# Substitutions in an antibody Fv against a SecA-related protein

The target is an Enterobacteriaceae protein, predicted to bind metal and related to the C-terminal domain of SecA.

Target sequence: MKTGPLTESELEWLDETIAKYATDASIIDVSELDGMLTAVLSSPLEIEPAEWMFAVWGGAEHVPHWATDRERDRFVNLTLQHMSDIADRLNDYPISLNRCMAPAKKKIRS

Starting Fv: VH: EVKLEESGGGLVQPGGSMKLSCAASGFKFSWWASDWVRQSPEKGLEWVAEIKNSYLGYATNYAESVKGRFTISRDDSRSVVYLQMNNLKPEDTGIYYCTGNLFKYWGQGTTLTVSS VL: DIVLTQSPASLAVSLGQRATISCRASESLDPDEASWLNWFQQKAGQPPKFLIYAASNLQSGVPARFSGSGSGTDFSLIIHPVEEDDTAVYFCQQTASNRPTFGGGTKLEIK

Predicted structure:
């Protein structure tokens, strides 16, 4: 779709979708997603989407029963787009990334 | 530099088979779904097939006009997507584009001609 | 499949003026409050070039004189001011379904 940062409404949608399907095993908000994506990108090993996207939910057995294929695909695509933006920032501004990834006071950055 | 390079096009008789390949570089190929899109003067741009990433189980979708005849596949270790085309018809004639990153990146295309 | 109807089929616009290209969908493209409509530019002998996503968002590197608008079933691509480099065929595309479709194209000529 795009290569730039997610819009505020796209980040809010991700945050709400994580909350909608969260369990005791999963991440719970977009702030934890940011932390996980940063850790994956900082790994010396290249980690494929199949490995870390299941970890979003706490394992393959905790993957949501998505309401629609479109909802599932949107979550995957926005997460990958967000990860690409984090990767660009890590290459350009490694120290500044922590401030950009801090959770917004309303669950997302504003 | 992002690059998508299609190969395998050519002239084939109706009822024949052909396999297209597309080599990708310069972006995270394995992260994204990949799609084939074809173009002809008669039909314009026509989406052909999609294959999703490994997290989505490499699930596939096909245009109704090619379903049952075409098979999309990918090899993430080699950053290649394939299109196996069987029982080809004259209406399959066109330029076939490989695309990546949700239609953001396009190759130059490879031409398929299905004619007696 | 969702049908996209573009109009006009071709138009000629004077340098520096406004070009408006319409795309109408056979059903709404707004699942989840996002408009799943893209715009592409194709110059002769080249593959399509990604211009606009989600109806109104410019792809990186696309000049600000391109803009997109619309929702539901009615969408527009606006080029203002038109420059000579804008001579091309423009296509809309929907990705609201799992079977993307394209409009028939609109040929823009300068002068």
């Amino acid at each position: 779709m795009k290569t730039g940062p997610l819009t505020e409404s796209e980040l809010e949608w991700l945050d709400e979708t994580i909350a909608k399907y969260a369990t005791d095993a999963s991440i719970i908000d977009v702030s934890e997603l940011d932390g996980m994506l940063t850790a994956v990108l900082s790994s010396p090993l290249e980690i494929e989407p199949a490995e870390w996207m299941f970890a979003v939910w706490g394992g393959a057995e905790h993957v949501p029963h998505w309401a629609t294929d479109r909802e599932r695909d949107r979550f995957v695509n926005l997460t990958l787009q967000h990860m690409s933006d984090i990767a660009d920032r890590l290459n350009d501004y490694p120290i500044s990334l922590n401030r950009c990834m801090a959770p917004a006071k309303k669950k997302i950055r504003s | 530099e992002v690059k998508l390079e299609e190969s395998g096009g050519g002239l084939v008789q109706p009822g024949g088979s052909m396999k297209l390949s597309c080599a990708a570089s310069g972006f995270k190929f394995s992260w994204w779904a990949s799609d084939w899109v074809r173009q002809s003067p008669e039909k314009g741009l026509e989406w052909v097939a999609e294959i999703k990433n490994s997290y989505l189980g490499y699930a596939t979708n096909y245009a109704e006009s090619v379903k049952g005849r075409f098979t999309i596949s990918r090899d993430d270790s080699r950053s290649v997507v394939y299109l196996q085309m069987n029982n080809l018809k004259p209406e399959d004639t066109g330029i076939y584009y490989c695309t990546g990153n949700l239609f953001k990146y396009w190759g130059q295309g490879t031409t398929l001609t299905v004619s007696s | 499949d969702i049908v996209l109807t573009q109009s006009p089929a071709s138009l000629a616009v004077s340098l520096g003026q406004r070009a408006t290209i319409s795309c109408r969908a056979s059903e709404s493209l707004d699942p989840d409050e996002a408009s799943w409509l893209n715009w592409f530019q194709q110059k002769a002998g080249q593959p399509p070039k990604f211009l606009i996503y989600a109806a109104s968002n410019l792809q990186s590197g696309v000049p600000a004189r391109f803009s997109g608008s619309g929702s539901g079933t009615d969408f527009s691509l606006i080029i203002h001011p038109v420059e000579e480099d804008d001579t091309a065929v423009y296509f809309c595309q929907q990705t609201a379904s799992n079977r993307p479709t394209f409009g028939g194209g609109t040929k823009l000529e300068i002068k």

The site spans the target's N-terminus (M1 to T3), a helical patch around P49, A50, M53 and F54, and a helical stretch from R70 to S84. Binder residues carry H: for the heavy chain or L: for the light chain, numbered sequentially along each. Target residues have no prefix.

All structures and binding effects here, however plausible, are computed rather than measured.

1. H:L102F enlarges a CDR-H3 leucine that rests against M1 and N77. Compared with the current lead, the starting Fv, predicted binding is worse. The variant has no reliable placement on the target, and the ring may be too bulky for this spot.

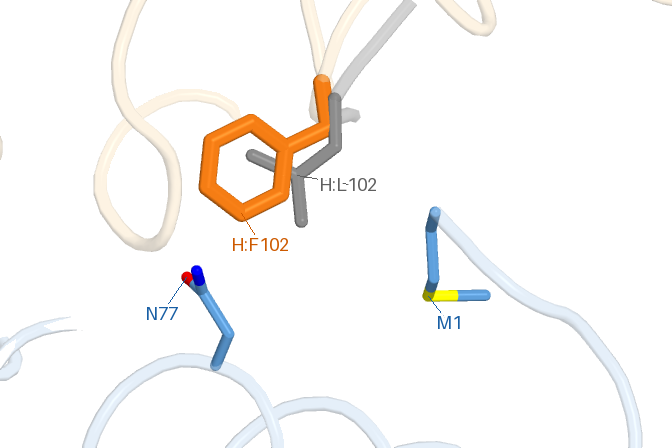
H:L102F beside M1 and N77, with the old side chain gray, the new one orange and target residues blue. Each close-up shows one of several predicted models, with close polar atoms joined by dashes; the text goes by what most predictions agree on, which may be fewer bonds.

2. H:S54F replaces a CDR-H2 serine that only grazes A50. This substitution would probably compromise binding. Its docking is uncertain, but a large nonpolar ring may be a poor substitute for a small polar group here.

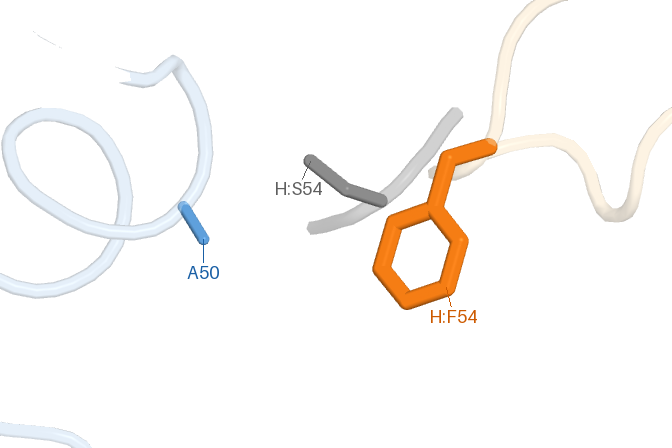
H:S54F near A50.

3. H:S54V puts a smaller hydrophobic residue in place of the same serine beside A50. For binding, it is predicted to be detrimental. No dependable pose emerges. Since valine also falls short, polarity may matter as well as size.

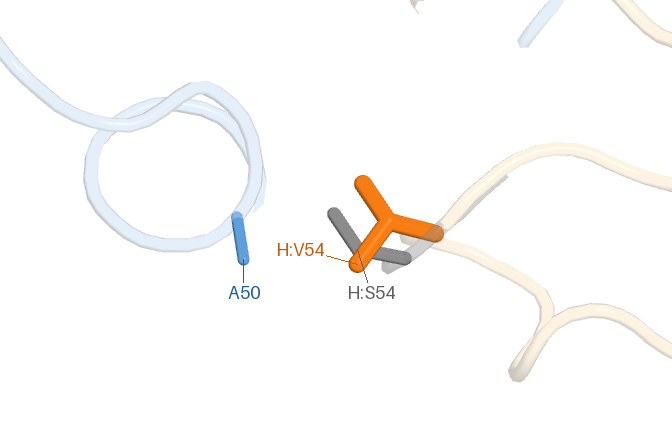
H:S54V near A50.

4. H:L102I swaps the leucine against M1 and N77 for its isomer. The binder appears, in the model, to hold the target less tightly, and its position is unresolved. Isoleucine branches closer to the backbone, so the fit may depend on shape.

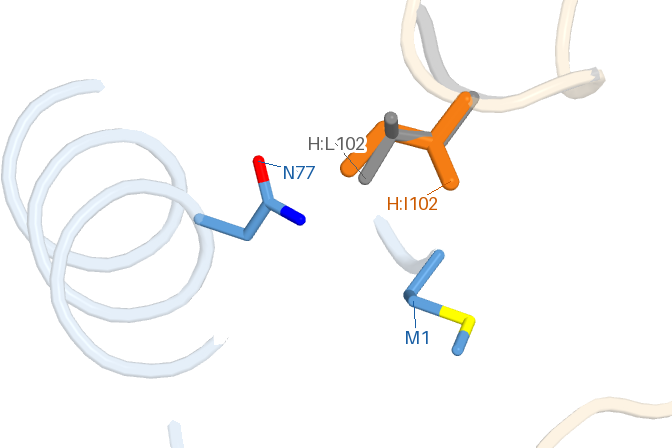
H:L102I with M1 and N77, laid onto the earlier design's pose.

5. H:Y55E replaces a CDR-H2 tyrosine that packs against P49, A50, M53, F54 and V76 and hydrogen-bonds to W57. The variant is expected to bind less avidly than the current lead. Its contacts cannot be trusted, but a carboxylate is probably ill suited to this hydrophobic patch.

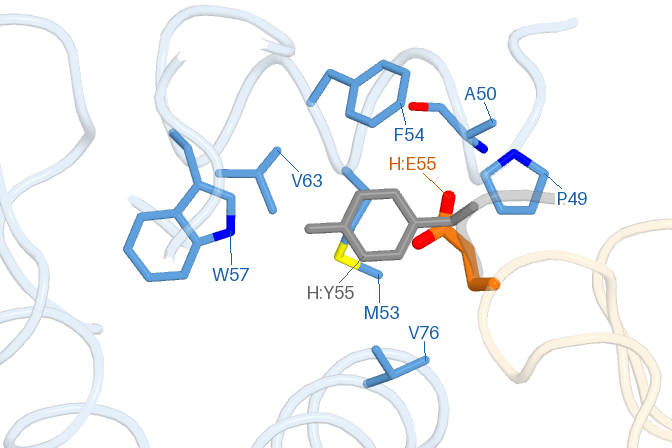
H:Y55E among P49, A50, M53, F54, W57, V63 and V76.

6. H:L102N makes the side chain touching M1 and N77 polar. Predicted binding is worse, with no settled pose. Together, the three replacements suggest that this position prefers both the shape and the nonpolar surface of leucine.

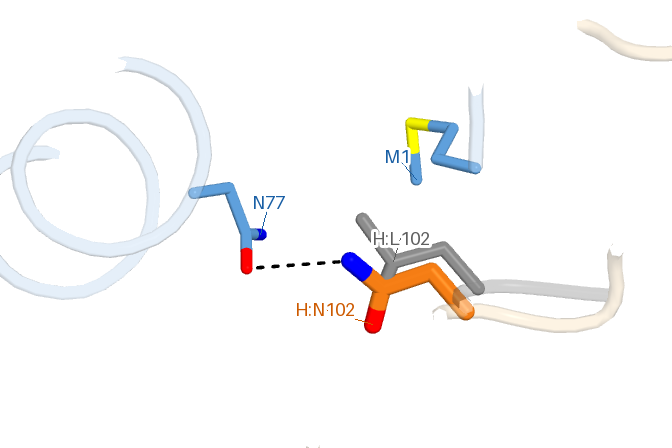
H:L102N beside M1 and N77.

7. H:S54V and H:L102F together change the serine near A50 and the leucine against M1 and N77. Relative to the current lead, the pair is computed to bind worse, and it cannot be placed with confidence. Each is unfavorable alone, and neither rescues the other.

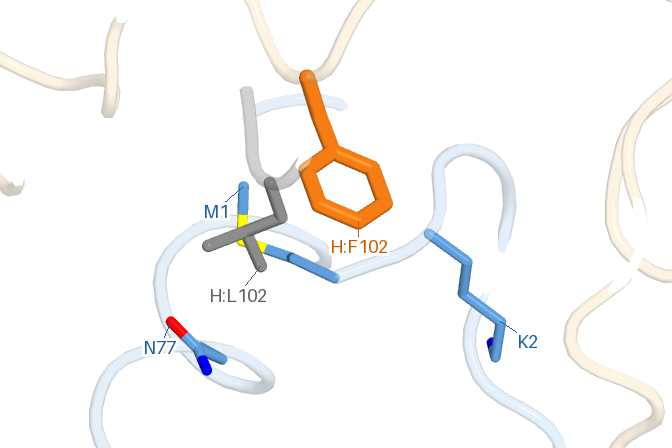
H:L102F, one of the paired substitutions, with M1, K2 and N77.

8. L:Y53H changes a framework tyrosine that lies against M1 and K2. This would probably improve binding greatly, and the variant becomes the current lead. Histidine keeps the K2 contact but loses M1. A smaller ring may accommodate the N-terminus more easily, though the contacts do not explain so large a gain.

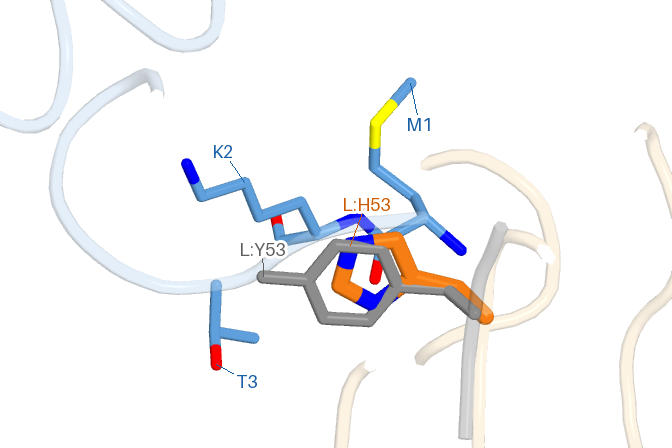
L:Y53H beside M1, K2 and T3.

9. H:Y55D and L:P31E replace the tyrosine on A50, M53, F54 and V76 and a CDR-L1 proline against R70. The pair is predicted to be strongly detrimental and yields no credible pose. Aspartate may repeat the problem of glutamate at H:55, but the two substitutions' effects cannot be separated.

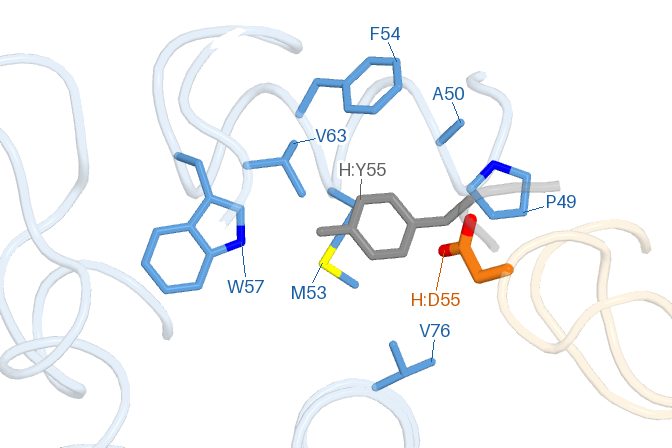
H:Y55D among P49, A50, M53, F54, W57, V63 and V76.

10. H:L56Y alters a CDR-H2 leucine that packs against R72 and V76. The modelled binder holds the target far less tightly. Its placement is doubtful, but a rigid aromatic ring may not fit where leucine does.

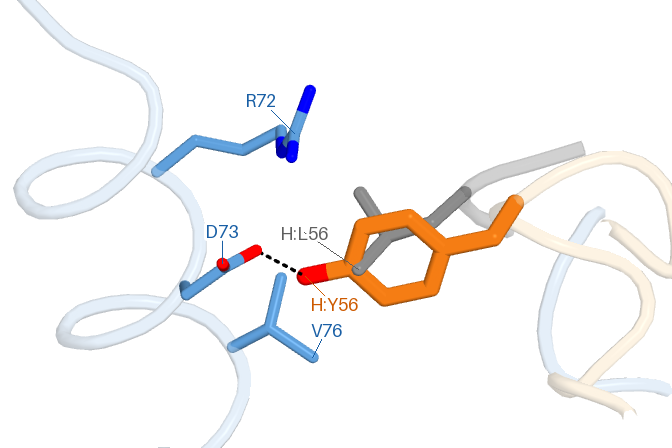
H:L56Y with R72, D73 and V76.

11. H:S54D and L:W36Y change the serine skimming A50 and a CDR-L1 tryptophan that, in the current lead, leans on R74. The variant is expected to bind more avidly, and both substitutions carry forward. Aspartate packs against A50 and hydrogen-bonds to its backbone, while tyrosine lies against R70. A carboxylate suits the exposed backbone amides near the start of a helix, which may help, but neither substitution can be credited alone.

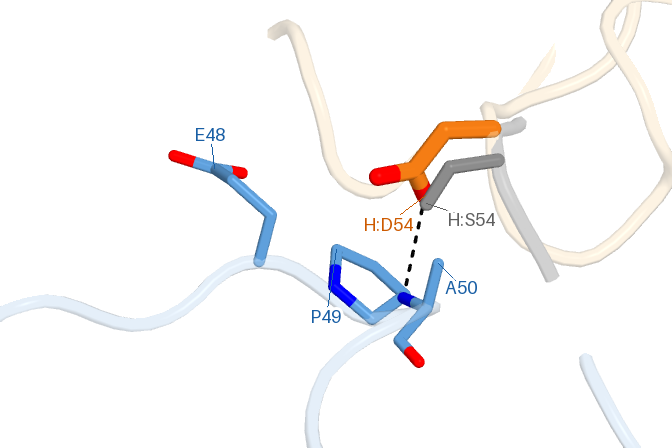
H:S54D with E48, P49 and A50.

12. H:D54F replaces the new aspartate, which touches A50 and bonds to its backbone. Predicted binding is much worse, and the pose is unreliable. Phenylalanine's side chain cannot accept that hydrogen bond, a likely part of the cost.

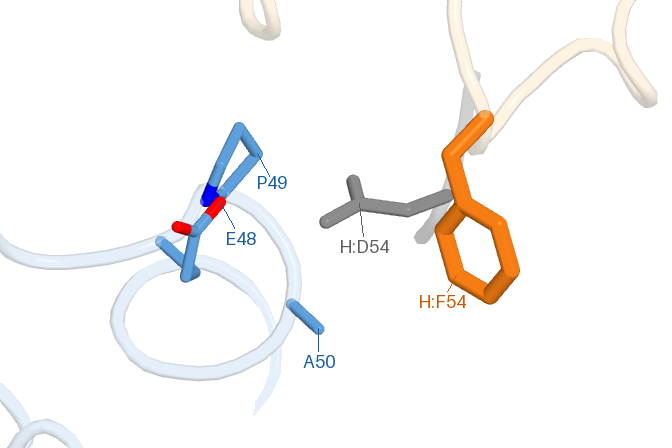
H:D54F with E48, P49 and A50.

13. H:L56N puts a short amide in place of the leucine against R72 and V76. Against the current lead, computed binding is far worse, with no convincing arrangement of the complex. Since tyrosine also does poorly, a medium-sized aliphatic side chain seems to suit this surface.

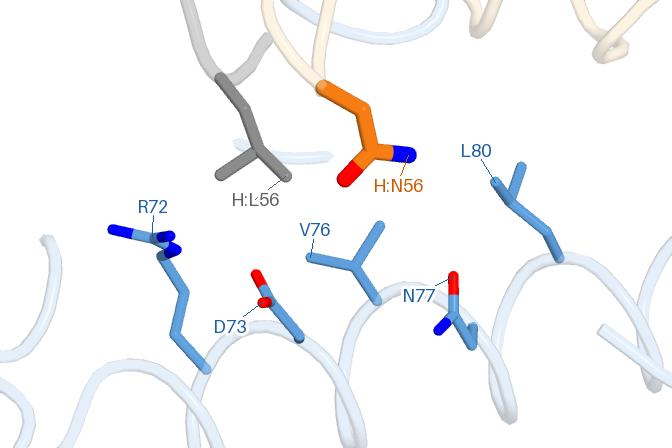
H:L56N with R72, D73, V76, N77 and L80.

14. H:D54L exchanges the aspartate bonded to the A50 backbone for a nonpolar residue of similar shape. This would probably compromise binding severely. Although the docking is unclear, the result agrees with phenylalanine and valine: this position seems to need polarity.

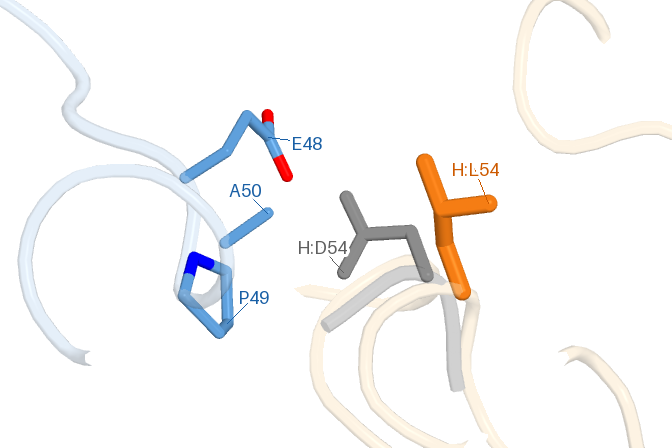
H:D54L with E48, P49 and A50.

15. H:Y55P replaces the tyrosine covering P49, A50, M53, F54 and V76. The predicted effect on binding is highly detrimental, and no firm pose results. Proline probably cannot reach across the patch, and it may also distort the loop.

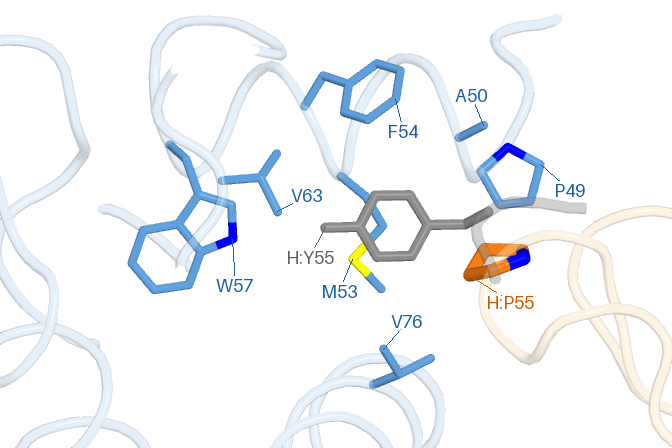
H:Y55P among P49, A50, M53, F54, W57, V63 and V76.

16. H:K104N changes a CDR-H3 lysine that only brushes M1, K2 and T3. The binder is predicted to hold the target more tightly, and this variant becomes the current lead. Asparagine hydrogen-bonds to the M1 backbone and packs against T3. Nearby, L:Q59 gains a hydrogen bond to the M1 backbone, H:L102 gains contact with M1, and L:H53 with K2. A short, neutral amide plausibly lets the positively charged N-terminus settle closer than lysine does.

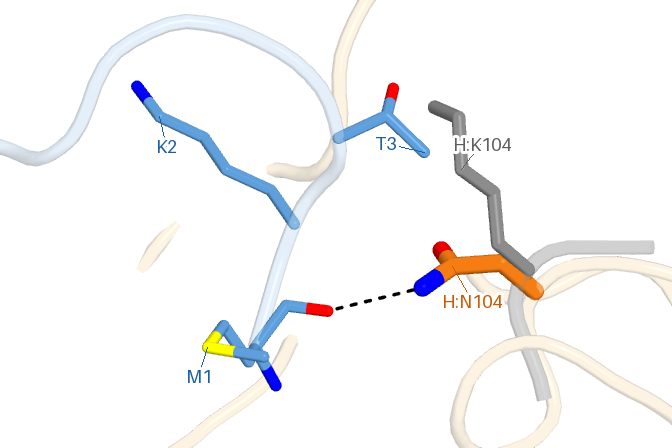
H:K104N beside M1, K2 and T3.

17. H:Y55K and L:S97A replace the tyrosine on P49, A50, M53, F54 and V76 and a CDR-L3 serine in faint contact with R70. The variant is expected to bind far less avidly than the current lead, and its pose is uncertain. Losing the aromatic ring is a likely cause, given the other H:55 variants, but L:S97A is untested alone.

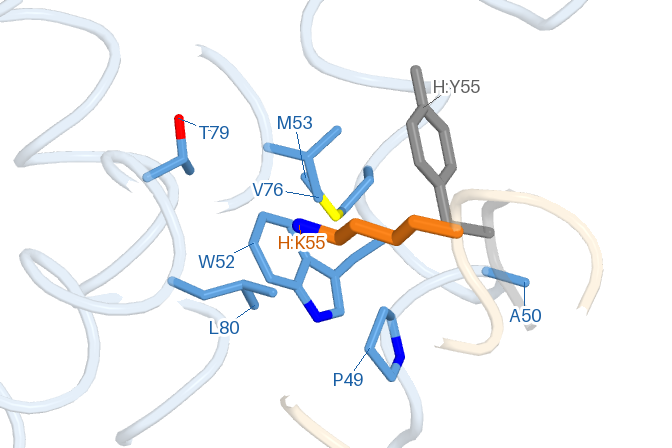
H:Y55K with P49, A50, W52, M53, V76, T79 and L80, laid onto the earlier design's pose.

18. H:N53M and H:N104M replace two asparagines: the first lightly touches P49, V76 and L80, and the second bonds to the M1 backbone and packs against T3. Predicted binding is much worse. H:M53 only grazes V76, N77 and L80, while H:M104 lies against K2 and T3 without the hydrogen bond. H:D54 also loses its bond to A50, H:Y55 its contact with P49, and H:L56 its contact with V76. Both CDR-H2 and the hold on the N-terminus seem disturbed, so neither substitution can be singled out.

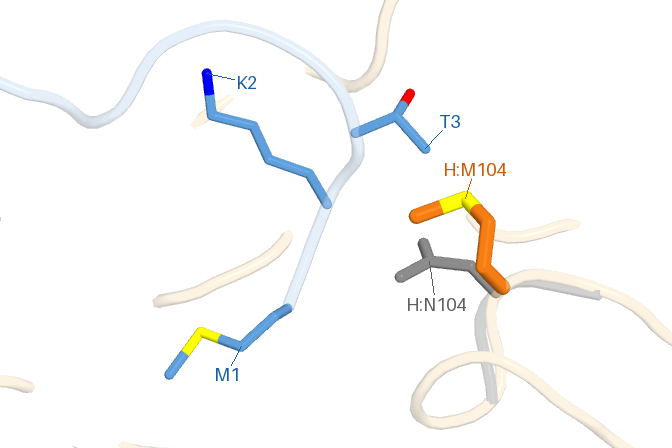
H:N104M beside M1, K2 and T3.

The best design overall comes from trial 16 and carries H:S54D, H:K104N, L:W36Y and L:Y53H. It is predicted to bind far better than the starting Fv, with a confidently modelled interface.

Final Fv: VH: EVKLEESGGGLVQPGGSMKLSCAASGFKFSWWASDWVRQSPEKGLEWVAEIKNDYLGYATNYAESVKGRFTISRDDSRSVVYLQMNNLKPEDTGIYYCTGNLFNYWGQGTTLTVSS VL: DIVLTQSPASLAVSLGQRATISCRASESLDPDEASYLNWFQQKAGQPPKFLIHAASNLQSGVPARFSGSGSGTDFSLIIHPVEEDDTAVYFCQQTASNRPTFGGGTKLEIK

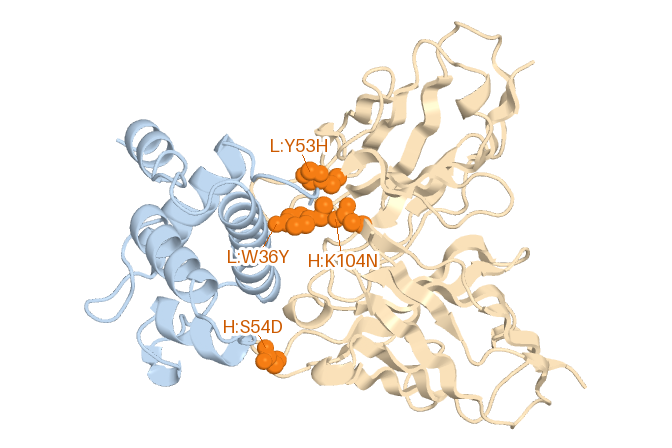
The final complex, with the target pale blue, the binder pale orange and side chains that differ from the start as orange spheres.

Against this target, the predictions favor a hydrophobic core of contacts: tyrosine at H:55 over P49, A50, M53, F54 and V76, leucine at H:56 against R72 and V76, and leucine at H:102 against M1 and N77. H:W31 and H:W32 add packing around L80, and H:K28 and H:K52 form salt bridges with E46 and D73, though these four positions are untested.

Around that core, the predictions favor compact polar side chains: asparagine at H:104 for the M1 backbone, histidine at L:53 beside M1 and K2, and aspartate at H:54 for the A50 backbone, introduced together with tyrosine at L:36 against R70. They argue against hydrophobic residues at H:54, charges or proline at H:55, and aromatic or amide replacements for either leucine. At H:102, even isoleucine is disfavored.